A nanobody against a Pandoraea DUF551 protein

The surface this nanobody covered was mostly β-strand, with adjoining loops, and it mixed exposed aromatic and aliphatic side chains with small polar residues and charges of both signs. It belongs to a DUF551 domain-containing protein from Pandoraea, and the sequence used may be just one domain of that protein.

Target: MRQDDWISANERLPKPSSGCSCVVVLVTVNDPSLLRDGEPAFIDIATYWRDRGIWTISCRSADRSVSDFPVQVSHWMPLPAPPTVD

Starting nanobody: QVQLVESGGGLVQAGGTLKLSCAASGSVSRIPEMAWYRQAPGKQRELVASIFASVIITYADSVKGRFTISKDNAENTLYLRMNSLKPEDTAVYYCKAEAFNYLTLSTYWGQGTQVTVSS

Here is the predicted structure of the unmutated complex.
């Protein structure tokens, strides 16, 4: 993936497919609650919720449950297509 | 597919307390939103309370301060604790979940549980 493929969330937001309220994309997470001072943003998969105007990531807790949490996102790009299988 | 099973409904006197449960089961990895709705006879189904993204809780104005929504993530069970019940709370209460199957978000409903509040 090229650096110029990242889209600033401040400039443009991803659009869900017709009839959908959210879309799942690659992101860079710059949320201060998740980063120590001086740490760079990290890459994750996030959901953009169009009607709520927020981003969420999924976290697996110690009890193996999966929970979604709101996060601050700086950039995004579409997910790559899965590899083809023979 | 997610299956939702409500329990805990019943008949109670005005001013009383009930606790509803909704157990979610099935082959789904993520449930970003769960909610309670209710439908009284002759009325449209209305939102009572929701939890979105673990931390965003919404209540209908008519139940604020009386009802408390919570979720046990380990058991995938949604709760509604209903205090200071009034006859106007009489309705069938439905559990709703918004859950992902891979990248597709789908809506699931339970069968409902009856709550009847007598004077």
């Amino acid at each position: 993936m090229r650096q110029d493929d990242w889209i600033s969330a401040n400039e443009r937001l991803p659009k869900p497919s017709s009839g959908c309220s959210c879309v799942v994309v690659l992101v860079t997470v710059n949320d201060p609650s998740l980063l120590r001072d001086g740490e760079p943003a990290f890459i994750d998969i996030a959901t953009y919720w169009r009607d709520r105007g927020i981003w969420t990531i999924s976290c697996r807790s110690a009890d193996r449950s999966v929970s979604d949490f709101p996060v601050q996102v700086s950039h995004w790009m579409p997910l790559p297509a899965p590899p083809t299988v023979d | 597919q997610v299956q939702l099973v409500e329990s805990g409904g019943g008949l109670v006197q005005a001013g009383g307390t009930l606790k509803l449960s909704c157990a979610a089961s099935g082959s789904v990895s993520r449930i970003p939103e769960m909610a309670w709705y209710r439908q009284a006879p002759g009325k449209q189904r209305e939102l009572v309370a929701s939890i979105f993204a673990s931390v965003i809780i919404t209540y209908a104005d008519s139940v604020k301060g009386r009802f408390t929504i919570s979720k046990d993530n380990a058991e995938n069970t949604l709760y509604l604790r209903m205090n200071s019940l009034k006859p106007e709370d009489t309705a069938v209460y439905y559990c709703k979940a918004e859950a992902f199957n891979y990248l597709t978000l789908s809506t699931y409903w339970g069968q409902g549980t009856q709550v009847t509040v007598s004077s």

All structures and binding outcomes here came from computation, and none was measured at the bench. Numbering is sequential along each chain and follows no antibody scheme. Each step changed the nanobody's best design so far, the incumbent, and was judged against it.

In the starting model, the binder's CDR1 met the target's Asp68 and Arg52 with opposite charges, CDR2 lay across the target's Trp49, Ile54 and Pro70, and CDR3 covered its Cys22, Val24 and the same tryptophan.

The first step changed glutamate 33 to glutamine in CDR1 and alanine 53 to proline in CDR2. Predicted binding went down. Glu33 had formed a salt bridge with the target's Arg52, and Ala53 had rested on the target's Asp68 and Pro70. The variant could not be placed reliably, so either the lost charge or proline's constraint on the backbone may have been responsible.

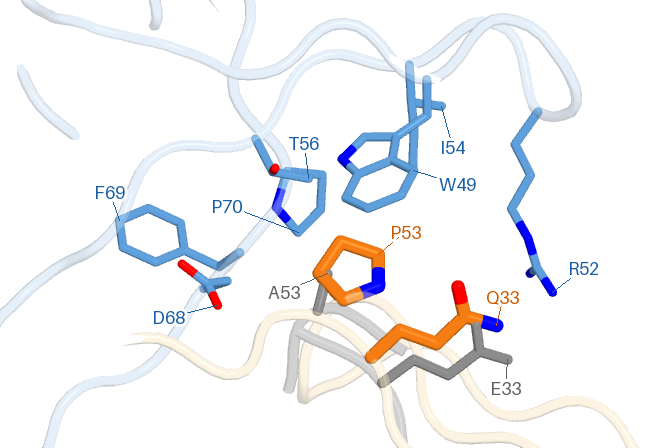
Glutamate 33 to glutamine and alanine 53 to proline near the target's Arg52, Asp68 and Pro70, with old side chains gray, new ones orange and target residues blue. These views use one predicted model apiece and draw its polar contacts as dashes; some don't hold up in repeat predictions, and the text doesn't count them.

Step two changed valine 55 to tyrosine in CDR2, and the variant was predicted to lose affinity. Val55 had packed against the target's Pro70. Aromatic rings often stack well on proline, but no dependable pose emerged, and perhaps there was room only for something compact.

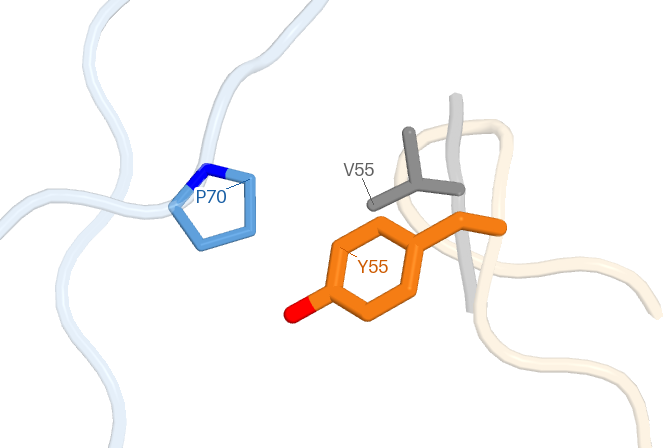
Valine 55 to tyrosine beside the target's Pro70.

Step three changed arginine 30 to tyrosine in CDR1, which appeared in the model to leave a poorer binder. Arg30 had hydrogen-bonded to the target's Thr47 and Ser58, lain against Val66 and formed a salt bridge with Asp68. The variant's position was uncertain, but a neutral ring seems unlikely to replace a guanidinium group that supplies both charge and hydrogen-bond donors.

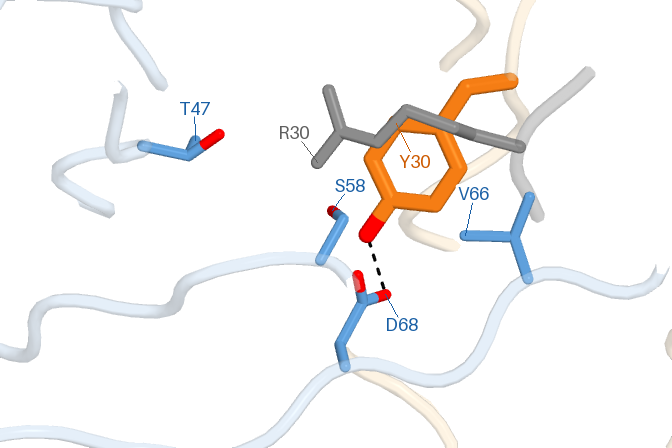
Arginine 30 to tyrosine among the target's Thr47, Ser58, Val66 and Asp68.

Step four changed phenylalanine 52 to serine in CDR2 and tyrosine 102 to isoleucine in CDR3. Modelled binding fell sharply, and the complex became ill defined. Phe52 had packed against the target's Trp49, Arg52 and Ile54, whereas Tyr102 had no consistent partner. That made the missing phenyl ring the likelier cause, though it was not tested alone.

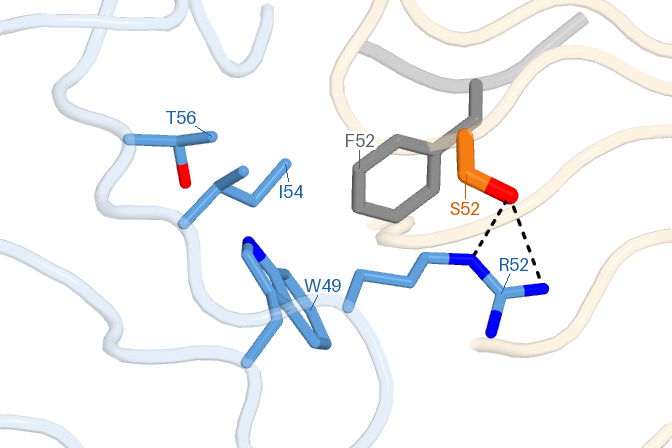
Phenylalanine 52 to serine near the target's Trp49, Arg52 and Ile54.

Step five paired phenylalanine 52 to serine with serine 54 to alanine, both in CDR2. This variant was expected to lose much of its affinity, and it found no settled orientation. Ser54 had hydrogen-bonded to the backbone of the target's Asp68 and touched Phe69. Alanine cannot make that side-chain bond, so CDR2 had given up a polar anchor along with its ring.

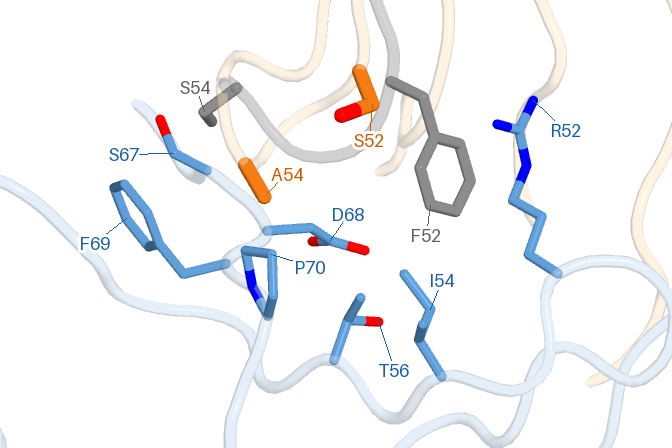
Phenylalanine 52 to serine and serine 54 to alanine, laid onto the earlier pose near the target's Arg52, Ile54, Asp68 and Phe69.

Step six changed arginine 30 to valine and, in CDR3, leucine 103 to valine. The model suggested a weaker binder and offered no trustworthy pose. Valine has neither the reach nor the charge for Arg30's polar network, and it might also have fallen short of the target's Val24 and Leu79, which Leu103 had touched.

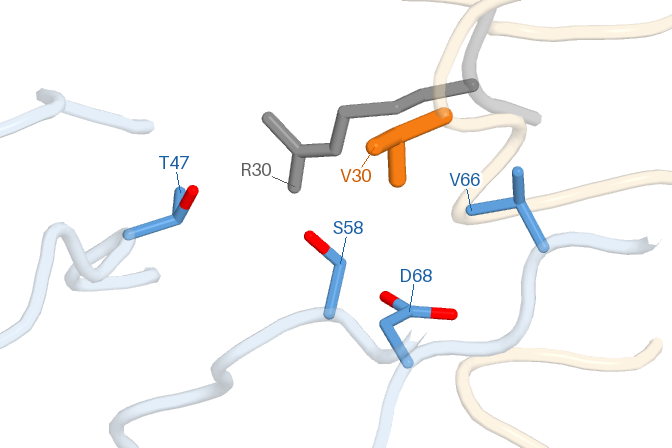
Arginine 30 to valine near the target's Thr47, Ser58, Val66 and Asp68.

Step seven changed proline 32 to leucine in CDR1 and serine 54 to glutamine. Computed binding dropped. Pro32 had sat against the target's Trp49 and Asp68, and Ser54 close to the backbone of Asp68. Both replacements were larger, so crowding was plausible, but the variant was too poorly placed to show it.

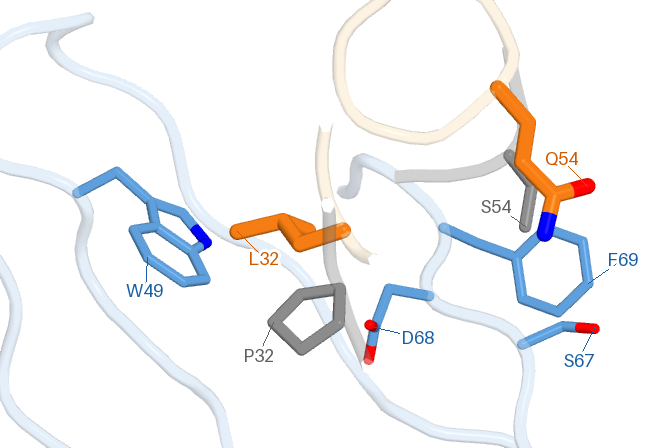
Proline 32 to leucine and serine 54 to glutamine near the target's Trp49, Asp68 and Phe69.

Step eight changed arginine 30 to lysine and phenylalanine 52 to tyrosine. The predicted loss of affinity was large, with no credible docking. Lysine keeps the charge for the target's Asp68 but lacks arginine's broad array of donors, and tyrosine brings a hydroxyl to the largely nonpolar contact with the target's Trp49 and Ile54. Either could have mattered, and the starting design remained the incumbent.

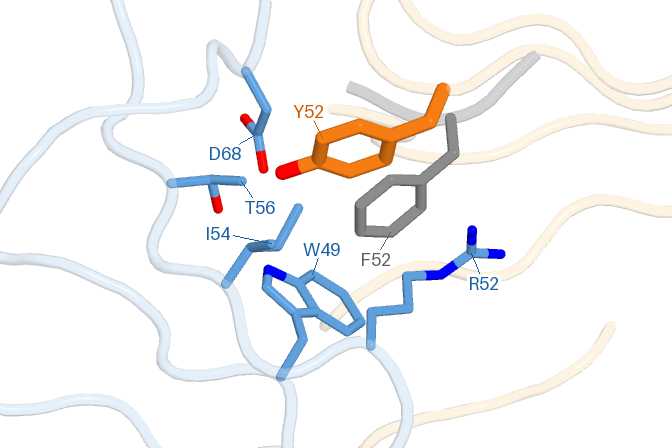
Phenylalanine 52 to tyrosine, laid onto the earlier pose near the target's Trp49, Arg52 and Ile54.

Step nine changed glutamate 33 to phenylalanine and, in CDR3, phenylalanine 100 to leucine. In the model this made a better binder, which became the incumbent. Phe33 packed on the target's Arg52 in place of the salt bridge, while Leu100 kept the target's Cys22 and Trp49 but let go of Val24.

The binder's Leu103 left the target's Val24 and Leu79 to pack on Cys20 and form a main-chain hydrogen bond with Ser21. The binder's Leu105 lost the target's Cys22, and its Ile56 reached the target's Pro70. The smaller residue at 100 may have let CDR3 settle toward the cysteine-bearing loop, though the two changes could not be separated.

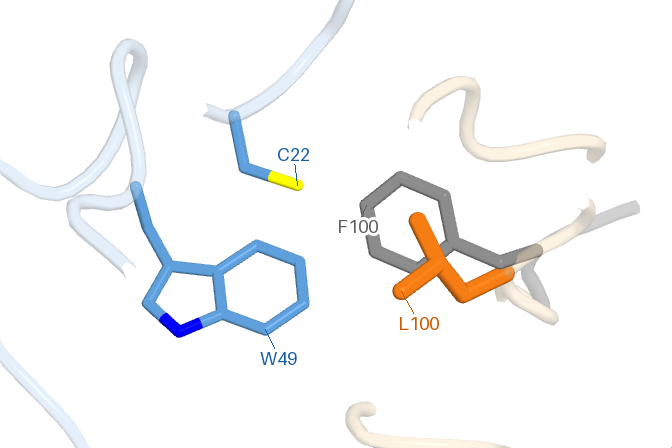
Phenylalanine 100 to leucine by the target's Cys22 and Trp49, with the old binder laid onto the new pose.

Step ten changed threonine 104 to isoleucine in CDR3. Predicted binding rose, and the change was kept. Thr104 had hydrogen-bonded to the backbone of the target's Gly19, whereas Ile104 packed on the target's Cys20. Covering a fairly hydrophobic cysteine was apparently worth more than a hydrogen bond that water could also supply.

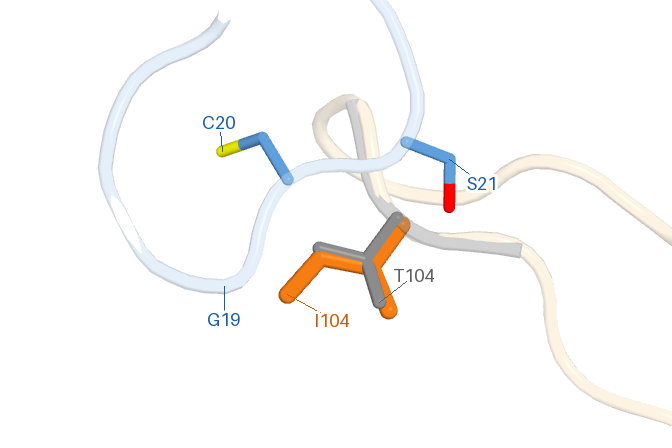
Threonine 104 to isoleucine beside the target's Gly19, Cys20 and Ser21.

Step eleven changed serine 29 to leucine in CDR1 and phenylalanine 33 back to glutamate. The variant was predicted to gain affinity and took over as incumbent. Leu29 kept serine's main-chain hydrogen bond to the target's Val66, and Glu33 recovered the salt bridge with the target's Arg52. The binder's Ala53 regained the target's Pro70, and its framework Asn76 hydrogen-bonded to the target's Ser65. The restored charge pair was the more obvious explanation, but leucine may have contributed.

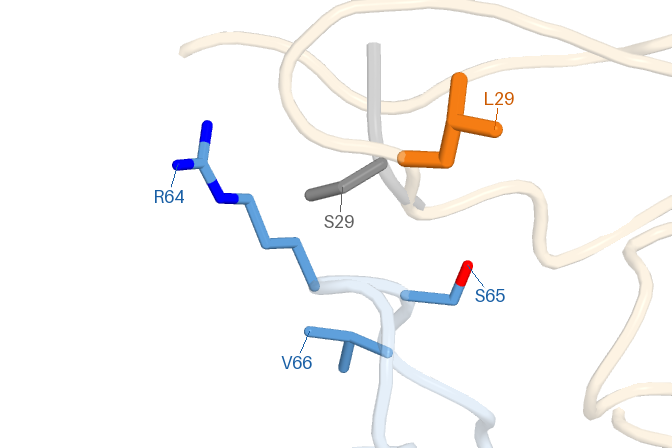
Serine 29 to leucine alongside the target's Arg64, Ser65 and Val66.

Step twelve changed leucine 103 to phenylalanine and leucine 105 to valine, both in CDR3, and appeared in the model to weaken binding. Phe103 kept leucine's contacts with the target's Cys20, Ser21 and Cys22 and added Val24. Val105 still touched the target's Ser21 but lost Leu105's backbone hydrogen bond to it and the packing on Trp49. The binder's framework Asn73 also lost its hydrogen bond to the target's Ser67. These losses presumably outweighed anything the ring added.

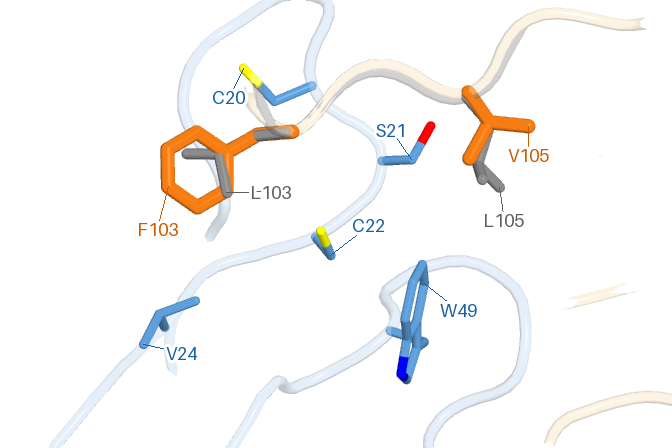
Leucine 103 to phenylalanine and leucine 105 to valine near the target's Cys20, Ser21, Cys22, Val24 and Trp49.

Step thirteen changed phenylalanine 52 to tyrosine and serine 54 to threonine. Computed binding dropped steeply, and the pose became unreliable. These changes added only a hydroxyl where the binder had met the target's Trp49, Arg52 and Ile54, and a methyl where it had met Asp68 and Phe69, which suggested a very close fit around CDR2.

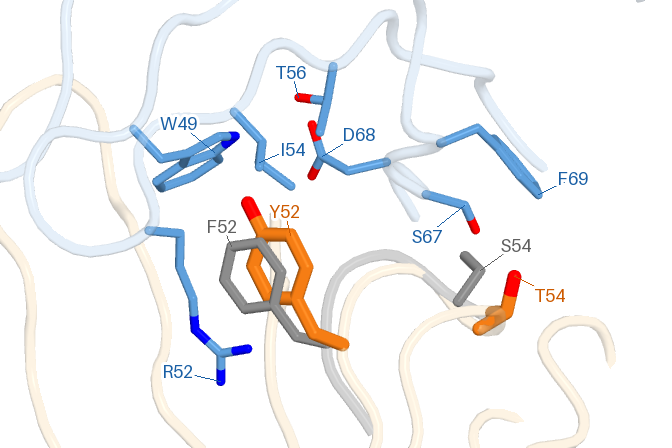
Phenylalanine 52 to tyrosine and serine 54 to threonine, laid onto the earlier pose near the target's Trp49, Arg52, Ile54 and Asp68.

Step fourteen combined isoleucine 31 to arginine in CDR1 with phenylalanine 52 to tyrosine. The variant was expected to bind far more weakly and had no convincing placement. Ile31 had only grazed the target's Val66, although a charge there could have been disruptive. Tyr52 had now accompanied a large loss with three different partners, so its hydroxyl seemed the likelier problem.

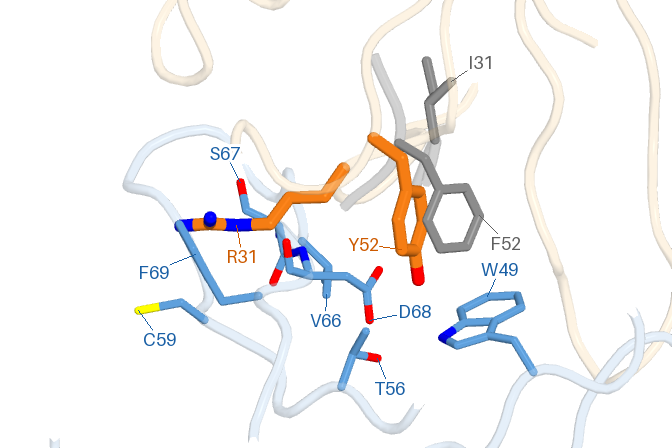
Isoleucine 31 to arginine and phenylalanine 52 to tyrosine, laid onto the earlier pose near the target's Trp49, Val66 and Asp68.

Step fifteen changed isoleucine 31 to valine and leucine 105 to valine, leaving a poorer binder in the model. Val31 brushed the target's Val66 much as isoleucine had. Val105 again lost the target's Trp49 and the backbone hydrogen bond to Ser21, suggesting that the shorter, β-branched side chain could not bridge the two.

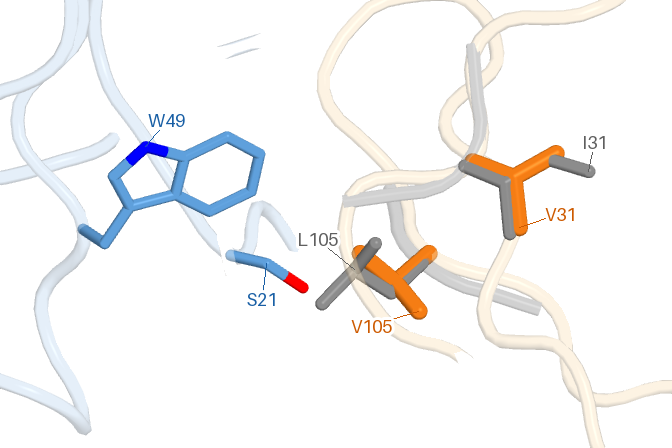
Isoleucine 31 to valine and leucine 105 to valine, with the target's Ser21 and Trp49.

Step sixteen changed phenylalanine 52 to threonine and leucine 100 to glutamate. Predicted binding fell a long way, and no clear pose remained. Both original residues had packed on the target's Trp49, with Leu100 also covering Cys22. A small polar group and a carboxylate were probably poor partners for that hydrophobic surface.

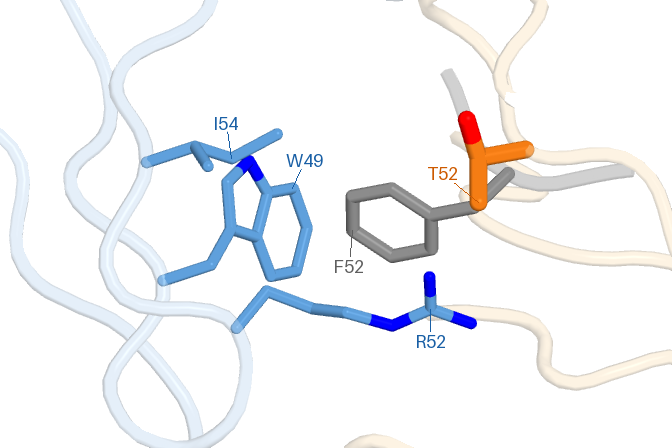
Phenylalanine 52 to threonine, laid onto the earlier pose near the target's Trp49, Arg52 and Ile54.

Step seventeen changed proline 32 to alanine and serine 54 to threonine, and the variant was predicted to lose affinity. Ala32 still touched the target's Trp49, and Thr54 kept serine's contacts with the target's Asp68 backbone and Phe69. The binder's Asn73, however, came away from the target's Ser67. A looser CDR1 or the extra methyl might have shifted the binder, but the local contacts did not explain the result.

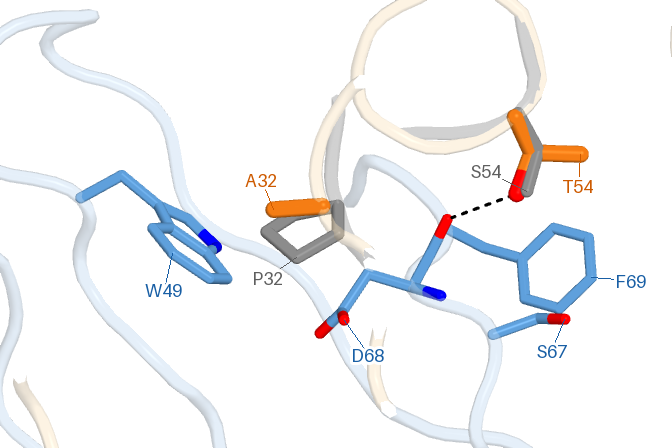
Proline 32 to alanine and serine 54 to threonine near the target's Trp49, Ser67, Asp68 and Phe69.

Step eighteen changed leucine 29 to tyrosine and serine 54 to asparagine, which in the model made for weaker binding. Tyr29 kept the main-chain bond to the target's Val66, and Asn54 kept serine's contacts with the target's Asp68 and Phe69. The losses were in the framework, where Asn73 stopped packing on the target's Ser67 and Asn76 lost its hydrogen bond to the target's Ser65. Either larger side chain could have eased that edge away.

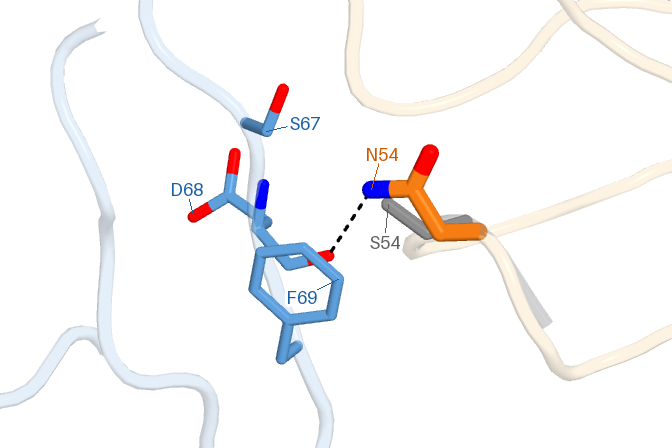
Serine 54 to asparagine beside the target's Ser67, Asp68 and Phe69.

The best design overall was the incumbent from step eleven, carrying serine 29 to leucine, phenylalanine 100 to leucine and threonine 104 to isoleucine. It was predicted to bind far better than the start, with a confidently modelled interface.

Final nanobody: QVQLVESGGGLVQAGGTLKLSCAASGSVLRIPEMAWYRQAPGKQRELVASIFASVIITYADSVKGRFTISKDNAENTLYLRMNSLKPEDTAVYYCKAEALNYLILSTYWGQGTQVTVSS

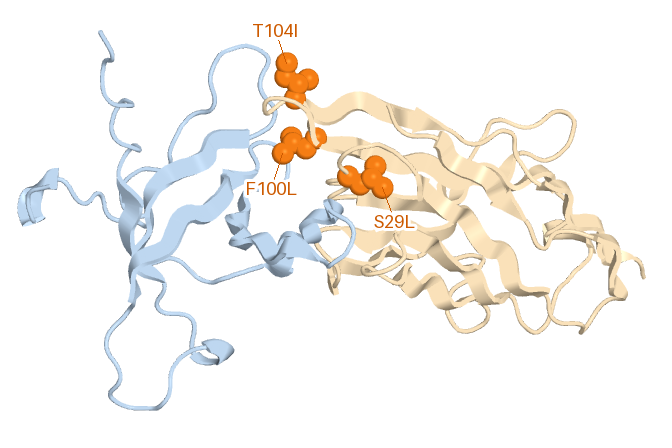
The whole final complex, with the target pale blue, the binder pale orange and side chains that differ from the start as orange spheres.

For this target, the predictions favored hydrophobic cover over Trp49 and the neighboring cysteines, flanked by well-matched polar groups. On the binder, that meant phenylalanine at 52 and proline at 32 against the tryptophan, with leucines at 100, 103 and 105 and isoleucine at 104 over the patch extending to the target's Cys20 and Cys22. It meant arginine at 30 for the target's Asp68, Thr47 and Ser58, and probably glutamate at 33 for its Arg52. Compact residues suited binder positions 53 to 55, with serine at 54 reaching the target's backbone, while the binder's main chain at 29 and its framework asparagines at 73 and 76 held the target strand from Ser65 to Ser67.

The predictions argued most strongly against hydroxyl-bearing replacements for the binder's Phe52, even tyrosine. They also disfavored losing Arg30, shortening Leu105 and adding bulk at 54 or 55. Among these, only the tyrosines at 30 and 55 were tested alone, so the other cautions rest on patterns across paired changes.